Side-chain replacements in a nanobody against a Mycobacteriales thioesterase

Target, a thioesterase from Mycobacteriales: MPFYLAMEYSAAAWRSLLVDVCGDLLPASELGVVDVSATFTREMFVGDVRADVELNRLGTSSLGFRVVIYQDDVACADITNVLVRLAPDRTRSLPLSAAQRAALASVLTV

Starting nanobody (VHH), numbered sequentially: DVQLVESGGGLVQPGGSLRLSCAASESLSSIHVMAWYRQGPGEQRELVAVITLRGDTEYADSVKGRFTISRDNAKNMVYLLMSNLRPEDTAVYYCNRNRRGPWGQGTQVTVSS

Computed backbone of the complex, before any changes:
Amino acid sequence: MPFYLAMEYSAAAWRSLLVDVCGDLLPASELGVVDVSATFTREMFVGDVRADVELNRLGTSSLGFRVVIYQDDVACADITNVLVRLAPDRTRSLPLSAAQRAALASVLTV
Amino acid sequence: DVQLVESGGGLVQPGGSLRLSCAASESLSSIHVMAWYRQGPGEQRELVAVITLRGDTEYADSVKGRFTISRDNAKNMVYLLMSNLRPEDTAVYYCNRNRRGPWGQGTQVTVSS
């Protein structure tokens, strides 16, 4: 399986968590990805995969998601994603609102 | 697969008040965010108000100070108290957790003299 498909699964996973937690309080379109790091621990093949996602970082303007991809119940990739909230012109970061922070804090894994 | 039933809409004069209700088929105790949306004639559906599980709220600028969202997780209900209503508030109002549906029938609010 190409590594970019693992990145697609990772993005789908953290977007799903974001929508569940925040809905339109923080649309994914207001975020920019600023860092992605991955460790691949087992070769993945074409077929079904499962992704576990958690929010593990919450800063003033930033949030971090960890995604672990499983195939046949074996961890295959461990992917960390760091995102920042952007101003409408997308040239600078924007602090999370009080409501956005409160929603994200309720699911933060420390 | 949350089923949502909106109610409480009606015809009201400018400056009047209404309280909208949203009955959810799933327990709201596990739903992190609920919102009200509205769609006016010929317009796209817009976000009106949001409430988190903890009770933090945000409002569209056009309704801030006039509308209040609340939730009763024990009764699986979300409410929108609308005060000082204006003709531009005329719309079908929907509750949902996000924009991706499924949508209920909505409840019509008409503000007219």
């Amino acid at each position: 399986m190409p590594f970019y498909l693992a990145m697609e699964y990772s993005a789908a996973a953290w977007r799903s968590l974001l929508v569940d937690v925040c809905g339109d309080l923080l649309p994914a379109s207001e975020l920019g990805v600023v860092d992605v790091s991955a460790t691949f621990t087992r070769e993945m093949f074409v077929g079904d995969v499962r992704a576990d996602v958690e929010l593990n970082r919450l800063g003033t303007s930033s949030l971090g998601f960890r995604v672990v991809i499983y195939q046949d119940d074996v961890a295959c990739a461990d992917i960390t994603n760091v995102l920042v909230r952007l101003a409408p012109d997308r040239t600078r970061s924007l602090p999370l609102s009080a409501a956005q922070r409160a929603a994200l804090a309720s699911v933060l894994t420390v | 697969d949350v089923q949502l039933v909106e109610s409480g809409g009606g015809l009201v004069q400018p400056g009047g008040s209404l309280r909208l209700s949203c009955a959810a088929s799933e327990s709201l105790s596990s739903i992190h965010v609920m919102a009200w949306y509205r769609q006016g004639p010929g317009e796209q559906r817009e976000l009106v108000a949001v409430i988190t599980l903890r009770g933090d709220t945000e409002y569209a600028d056009s309704v801030k100070g006039r509308f209040t969202i609340s939730r009763d997780n024990a009764k699986n209900m979300v409410y929108l108290l609308m005060s000082n209503l204006r003709p531009e508030d005329t719309a079908v109002y929907y509750c949902n957790r996000n924009r991706r549906g499924p949508w209920g029938q909505g409840t019509q609010v008409t503000v007219s003299s």

All structures and binding effects here are computed estimates that only experiments could confirm.

The first variant, p.His32Glu/p.Arg99Gln, underperforms the starting design in silico. The binder's His32, in CDR1, originally rests against target Asp20 and Val21, and its Arg99, in CDR3, forms a salt bridge with target Asp24. The variant cannot be placed reliably, so its contacts are unknown. Adding a negative charge and removing a positive one near two aspartates may be the problem.

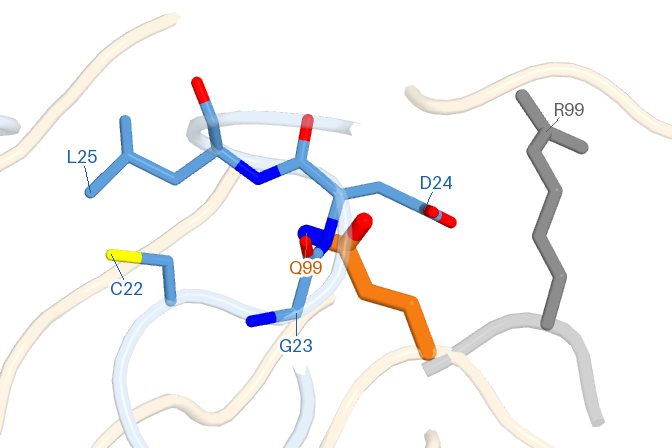
Binder p.Arg99Gln overlaid on the earlier pose near target Asp24, with the old side chain gray, the new one orange and target residues blue. Only one of the repeated predictions is pictured each time, with dashes for its possible hydrogen bonds; the text follows the consensus of the predictions, so the two can differ.

With p.Thr52Ile/p.Arg99Ser, the modelled interface improves greatly. In CDR2, Thr52 only grazes the target, whereas Ile52 sits against target Ala102 and Ala103, a plausible match of hydrocarbon to helix methyl groups. Ser99 trades the salt bridge for hydrogen bonds to target Asp24, one involving backbone. Elsewhere, binder Arg100 gains contact with target Val19, and binder Arg97 loses its salt bridge to target Asp20. The two replacements cannot be credited separately, and both enter the baseline.

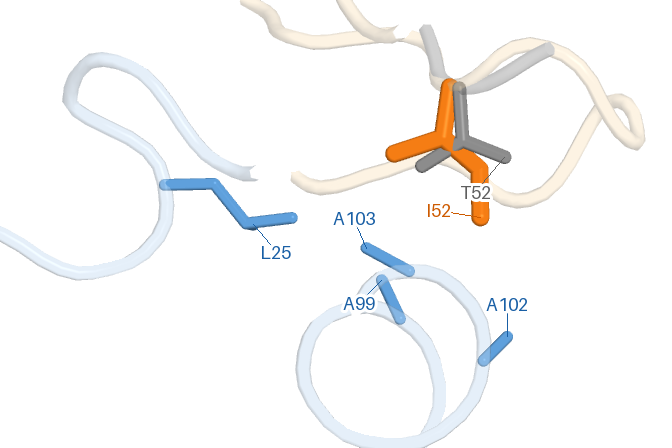
Binder p.Thr52Ile beside target Leu25, Ala99, Ala102 and Ala103.

For p.Arg54Lys/p.Glu58Gln, both in CDR2, the predicted effect is strongly negative. Binder Arg54 merely brushes target Ala102, but Glu58 lies against target Leu25 and Ala99 and hydrogen-bonds to target Ser97. No dependable pose emerges. Glutamine keeps the shape but is a weaker hydrogen-bond acceptor, which makes it the likelier suspect.

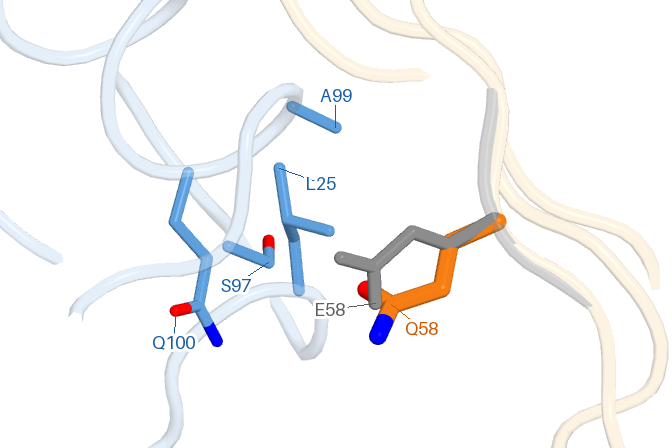
Binder p.Glu58Gln overlaid on the earlier pose near target Leu25, Ser97 and Ala99.

The variant p.Asp56Met/p.Thr57Ala outperforms the baseline in silico. In CDR2, Asp56 contacts only target Ala99, while Met56 covers Ala98 too. A flexible nonpolar chain probably suits these alanines better than a carboxylate. Thr57 hardly reaches the target and Ala57 makes no consistent contact, though it could contribute indirectly. Both are carried forward.

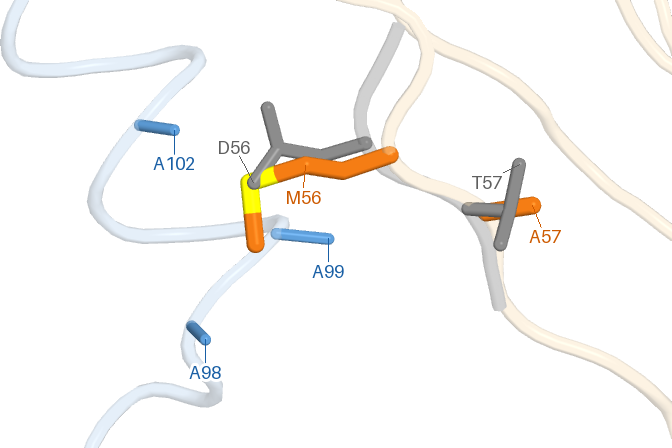
Binder p.Asp56Met/p.Thr57Ala with target Ala98, Ala99 and Ala102.

Under p.His32Asp/p.Asn98Gly, the modelled interface deteriorates sharply, leaving no trustworthy pose. Aspartate brings a negative charge to where His32 meets target Asp20. Glycine removes the CDR3 side chain of Asn98, which contacts target Val19, and may loosen the loop. Either could be responsible.

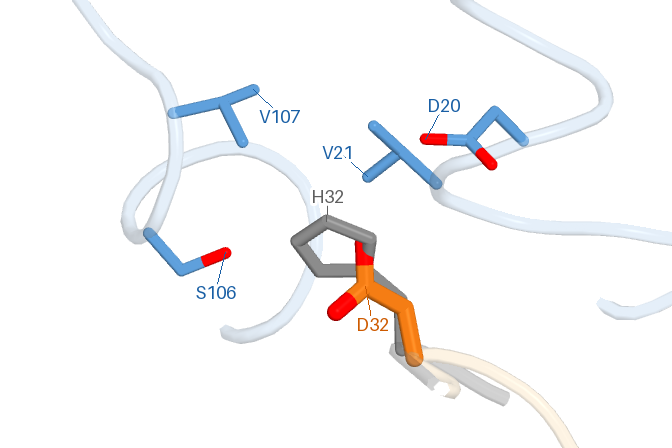
Binder p.His32Asp overlaid on the earlier pose near target Asp20 and Val21.

The CDR3 pair p.Asn98Tyr/p.Ser99Ala has a large negative predicted effect, and the binder's placement becomes uncertain. Tyrosine may be too bulky for the spot Asn98 fills beside target Val19, while alanine lacks the hydroxyl that Ser99 can offer target Asp24.

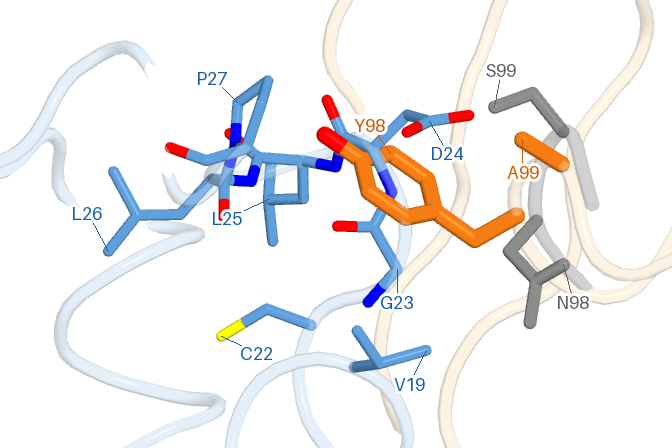
Binder p.Asn98Tyr/p.Ser99Ala overlaid on the earlier pose near target Val19 and Asp24.

For p.Arg54Ser/p.Arg100Met, the predicted effect is positive. Binder Arg54 has only a marginal contact with target Ala102, and binder Arg100, in CDR3, leans on target Val19. Neither new residue touches the target consistently, so the contacts do not explain the gain. Both join the baseline, and neither arginine appears essential.

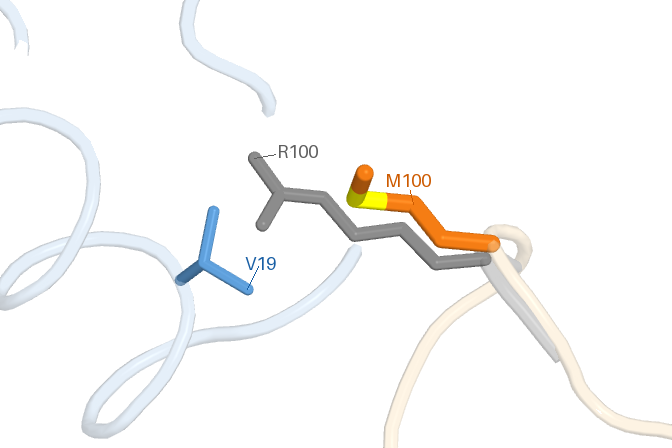
Binder p.Arg100Met with target Val19.

In silico, p.Glu58Leu/p.Ser99Asn underperforms by a wide margin and yields no reliable complex. Leucine might still cover target Leu25, but it cannot reproduce the side-chain hydrogen bonding available to Glu58 at target Ser97. Asparagine is polar but longer than serine, so it may miss the geometry needed at target Asp24.

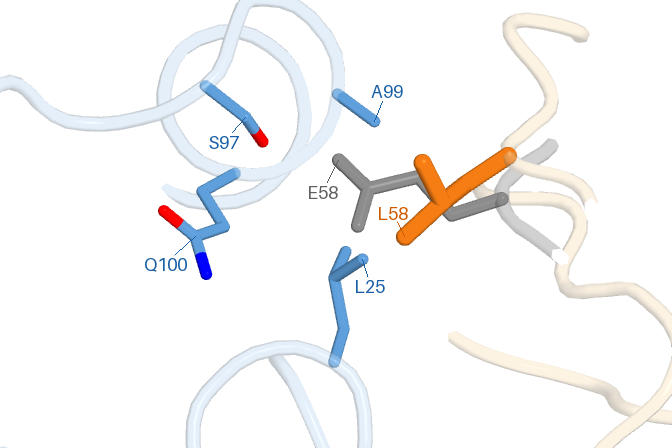
Binder p.Glu58Leu with target Leu25, Ser97, Ala99 and Gln100.

The modelled interface deteriorates severely with p.Ile52Met/p.Ser99Gly, and no convincing pose remains. Methionine is nonpolar but longer and more flexible than isoleucine, and may fit target Ala102 and Ala103 less snugly. Glycine takes away the hydroxyl facing target Asp24.

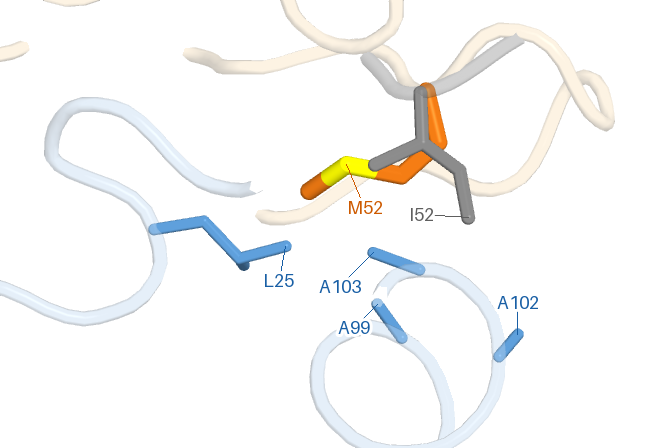
Binder p.Ile52Met overlaid on the earlier pose near target Ala102 and Ala103.

Combining p.Val33Ile/p.Asn98Tyr gives a strongly negative predicted effect. In the baseline, Val33 of CDR1 sits against target Cys22 and Asn98 against target Val19. Both replacements add bulk, so crowding could explain why the variant cannot be positioned with confidence. Tyr98 has now appeared in two poor variants, so isoleucine may be blameless.

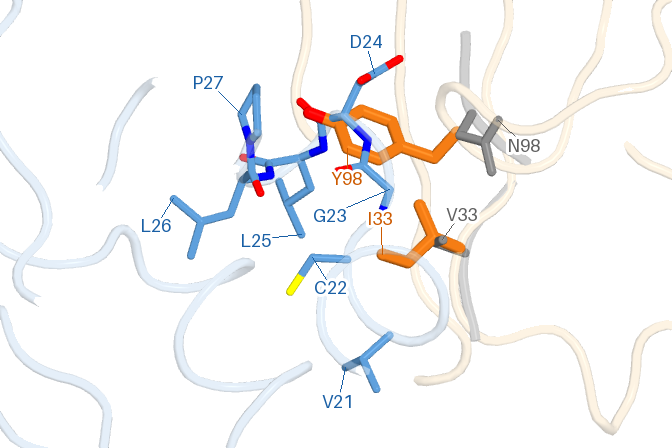
Binder p.Val33Ile/p.Asn98Tyr overlaid on the earlier pose along target Val21 to Pro27.

The variant p.Glu58Arg/p.Arg97Phe heavily underperforms the baseline in silico, with its binding mode unresolved. Arginine reverses the charge of binder Glu58 and puts a hydrogen-bond donor where an acceptor probably engages target Ser97. Binder Arg97 only skims target Gly23, though an aromatic ring here might disturb CDR3.

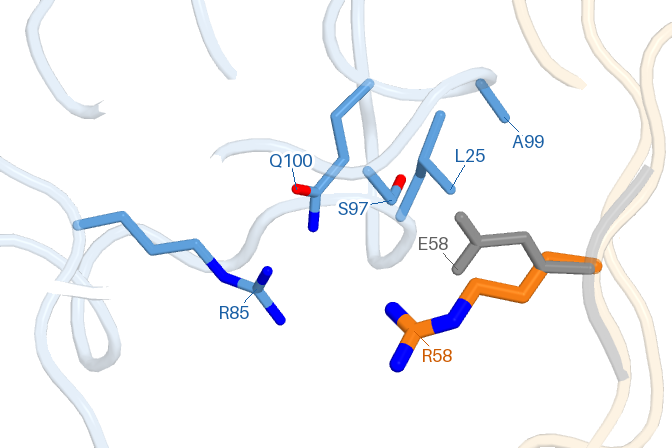
Binder p.Glu58Arg overlaid on the earlier pose near target Leu25, Arg85 and Ser97.

With p.His32Asn/p.Ile52Val, the predicted effect is strongly negative. Asn32 gives up the histidine's contact with target Asp20, but touches target Val21 and Ala103 and hydrogen-bonds to their backbones and to target Ser106. The shorter Val52 keeps target Ala103 and loses Ala102. The lost contacts may matter more than the gained ones, a reminder that extra hydrogen bonds do not guarantee a better design.

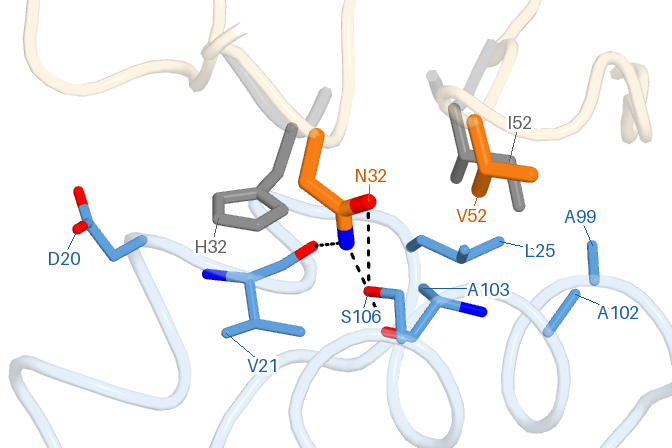
Binder p.His32Asn/p.Ile52Val with target Asp20, Val21, Ala102, Ala103 and Ser106.

In CDR1, p.His32Leu/p.Val33Met makes the modelled interface deteriorate greatly, and the pose becomes unreliable. Leucine removes the polar ring next to target Asp20 and Val21, while methionine may overfill the space that valine occupies at target Cys22.

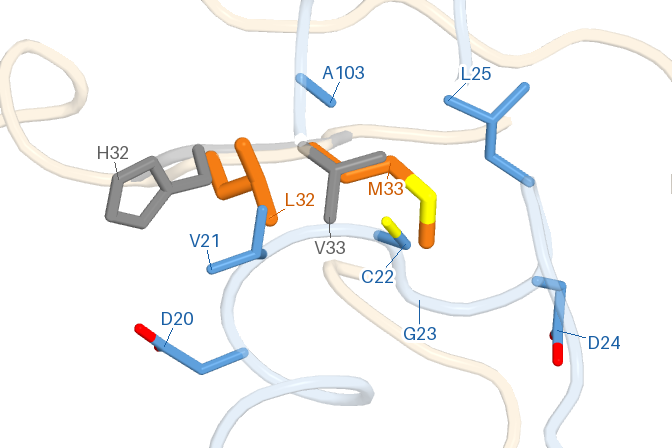
Binder p.His32Leu/p.Val33Met overlaid on the earlier pose near target Asp20, Val21 and Cys22.

The pair p.Ile52Ser/p.Asn98Leu underperforms badly in silico and produces no credible pose. Small, polar serine presumably cannot cover target Ala102 and Ala103 as isoleucine does. Leucine looks like a reasonable partner for target Val19, but the asparagine's amide may have a role in shaping CDR3.

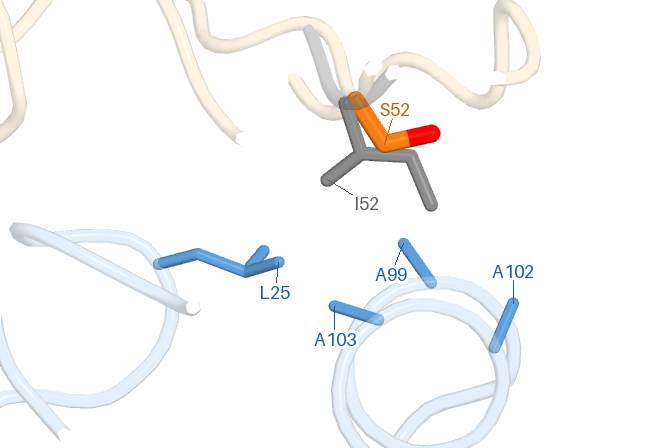
Binder p.Ile52Ser overlaid on the earlier pose near target Ala102 and Ala103.

For p.His32Val/p.Glu58Tyr, the predicted effect is large and negative, again without a dependable placement. Valine offers neither the reach nor the polarity of histidine at target Asp20 and Val21. Tyrosine can hydrogen-bond, but its long, rigid side chain is unlikely to meet target Ser97 as glutamate does.

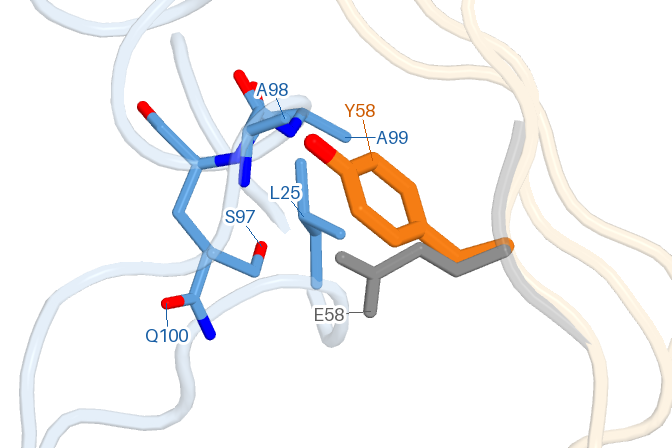
Binder p.Glu58Tyr overlaid on the earlier pose near target Leu25, Ser97 and Ala99.

With p.His32Tyr/p.Met56Asp, the modelled interface deteriorates drastically and the complex cannot be assembled with confidence. Tyrosine puts a larger ring at target Asp20 and Val21, and aspartate undoes the methionine that covers target Ala98 and Ala99. Earlier baselines tolerate Asp56, which casts suspicion on Tyr32 without proving it.

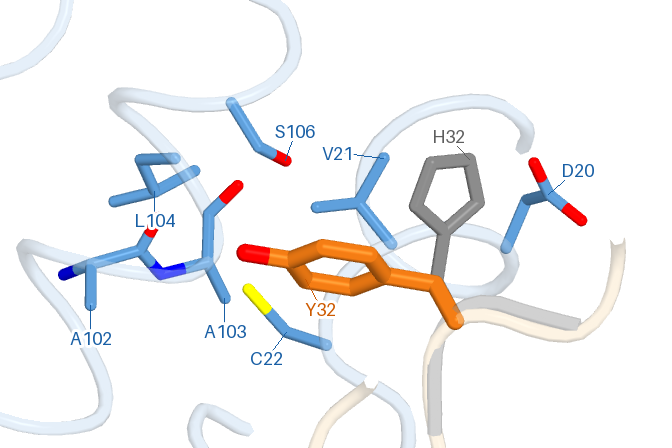
Binder p.His32Tyr overlaid on the earlier pose near target Asp20, Val21 and Ser106.

The best design overall is p.Thr52Ile/p.Arg54Ser/p.Asp56Met/p.Thr57Ala/p.Arg99Ser/p.Arg100Met. It far outperforms the start in silico and has a confidently predicted interface.

Its sequence is: DVQLVESGGGLVQPGGSLRLSCAASESLSSIHVMAWYRQGPGEQRELVAVIILSGMAEYADSVKGRFTISRDNAKNMVYLLMSNLRPEDTAVYYCNRNSMGPWGQGTQVTVSS

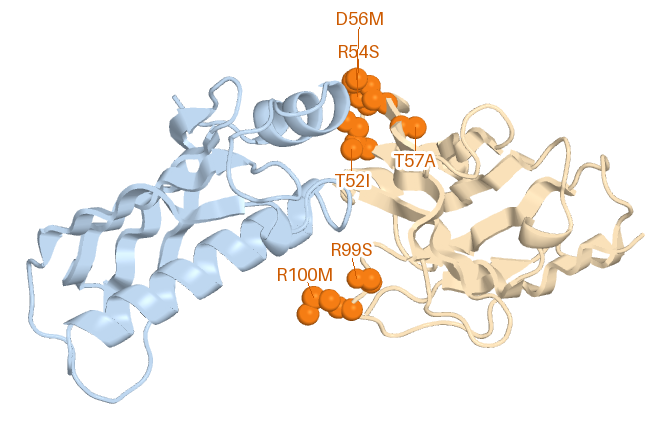
The final complex, with the target pale blue, the binder pale orange and side chains that differ from the start as orange spheres.

On the target's alanine-rich helix, the predictions favor nonpolar coverage from CDR2: branched Ile52 over Ala102 and Ala103, and Met56 over Ala98 and Ala99. Next to these, they favor keeping the carboxylate of binder Glu58, which hydrogen-bonds to target Ser97 and shares target Leu25 with binder Val50.

At target Asp24, the predictions favor hydrogen bonds from the binder's small Ser99 and framework Tyr37, with framework Leu47 alongside, and the original salt bridge appears dispensable. Along the target's other helix, they favor the binder's starting residues: compact, polar Asn98 at Val19, the His32 ring at Asp20 and Val21, and small, nonpolar Val33 at Cys22. Binder positions 54, 57 and 100 need no steady contact.

The predictions argue against acidic residues or other substitutes for His32, extra bulk at binder positions 33 and 98, smaller or unbranched residues at 52, and replacing Glu58 or Ser99. Because every replacement is tested in a pair, each of these preferences remains an inference.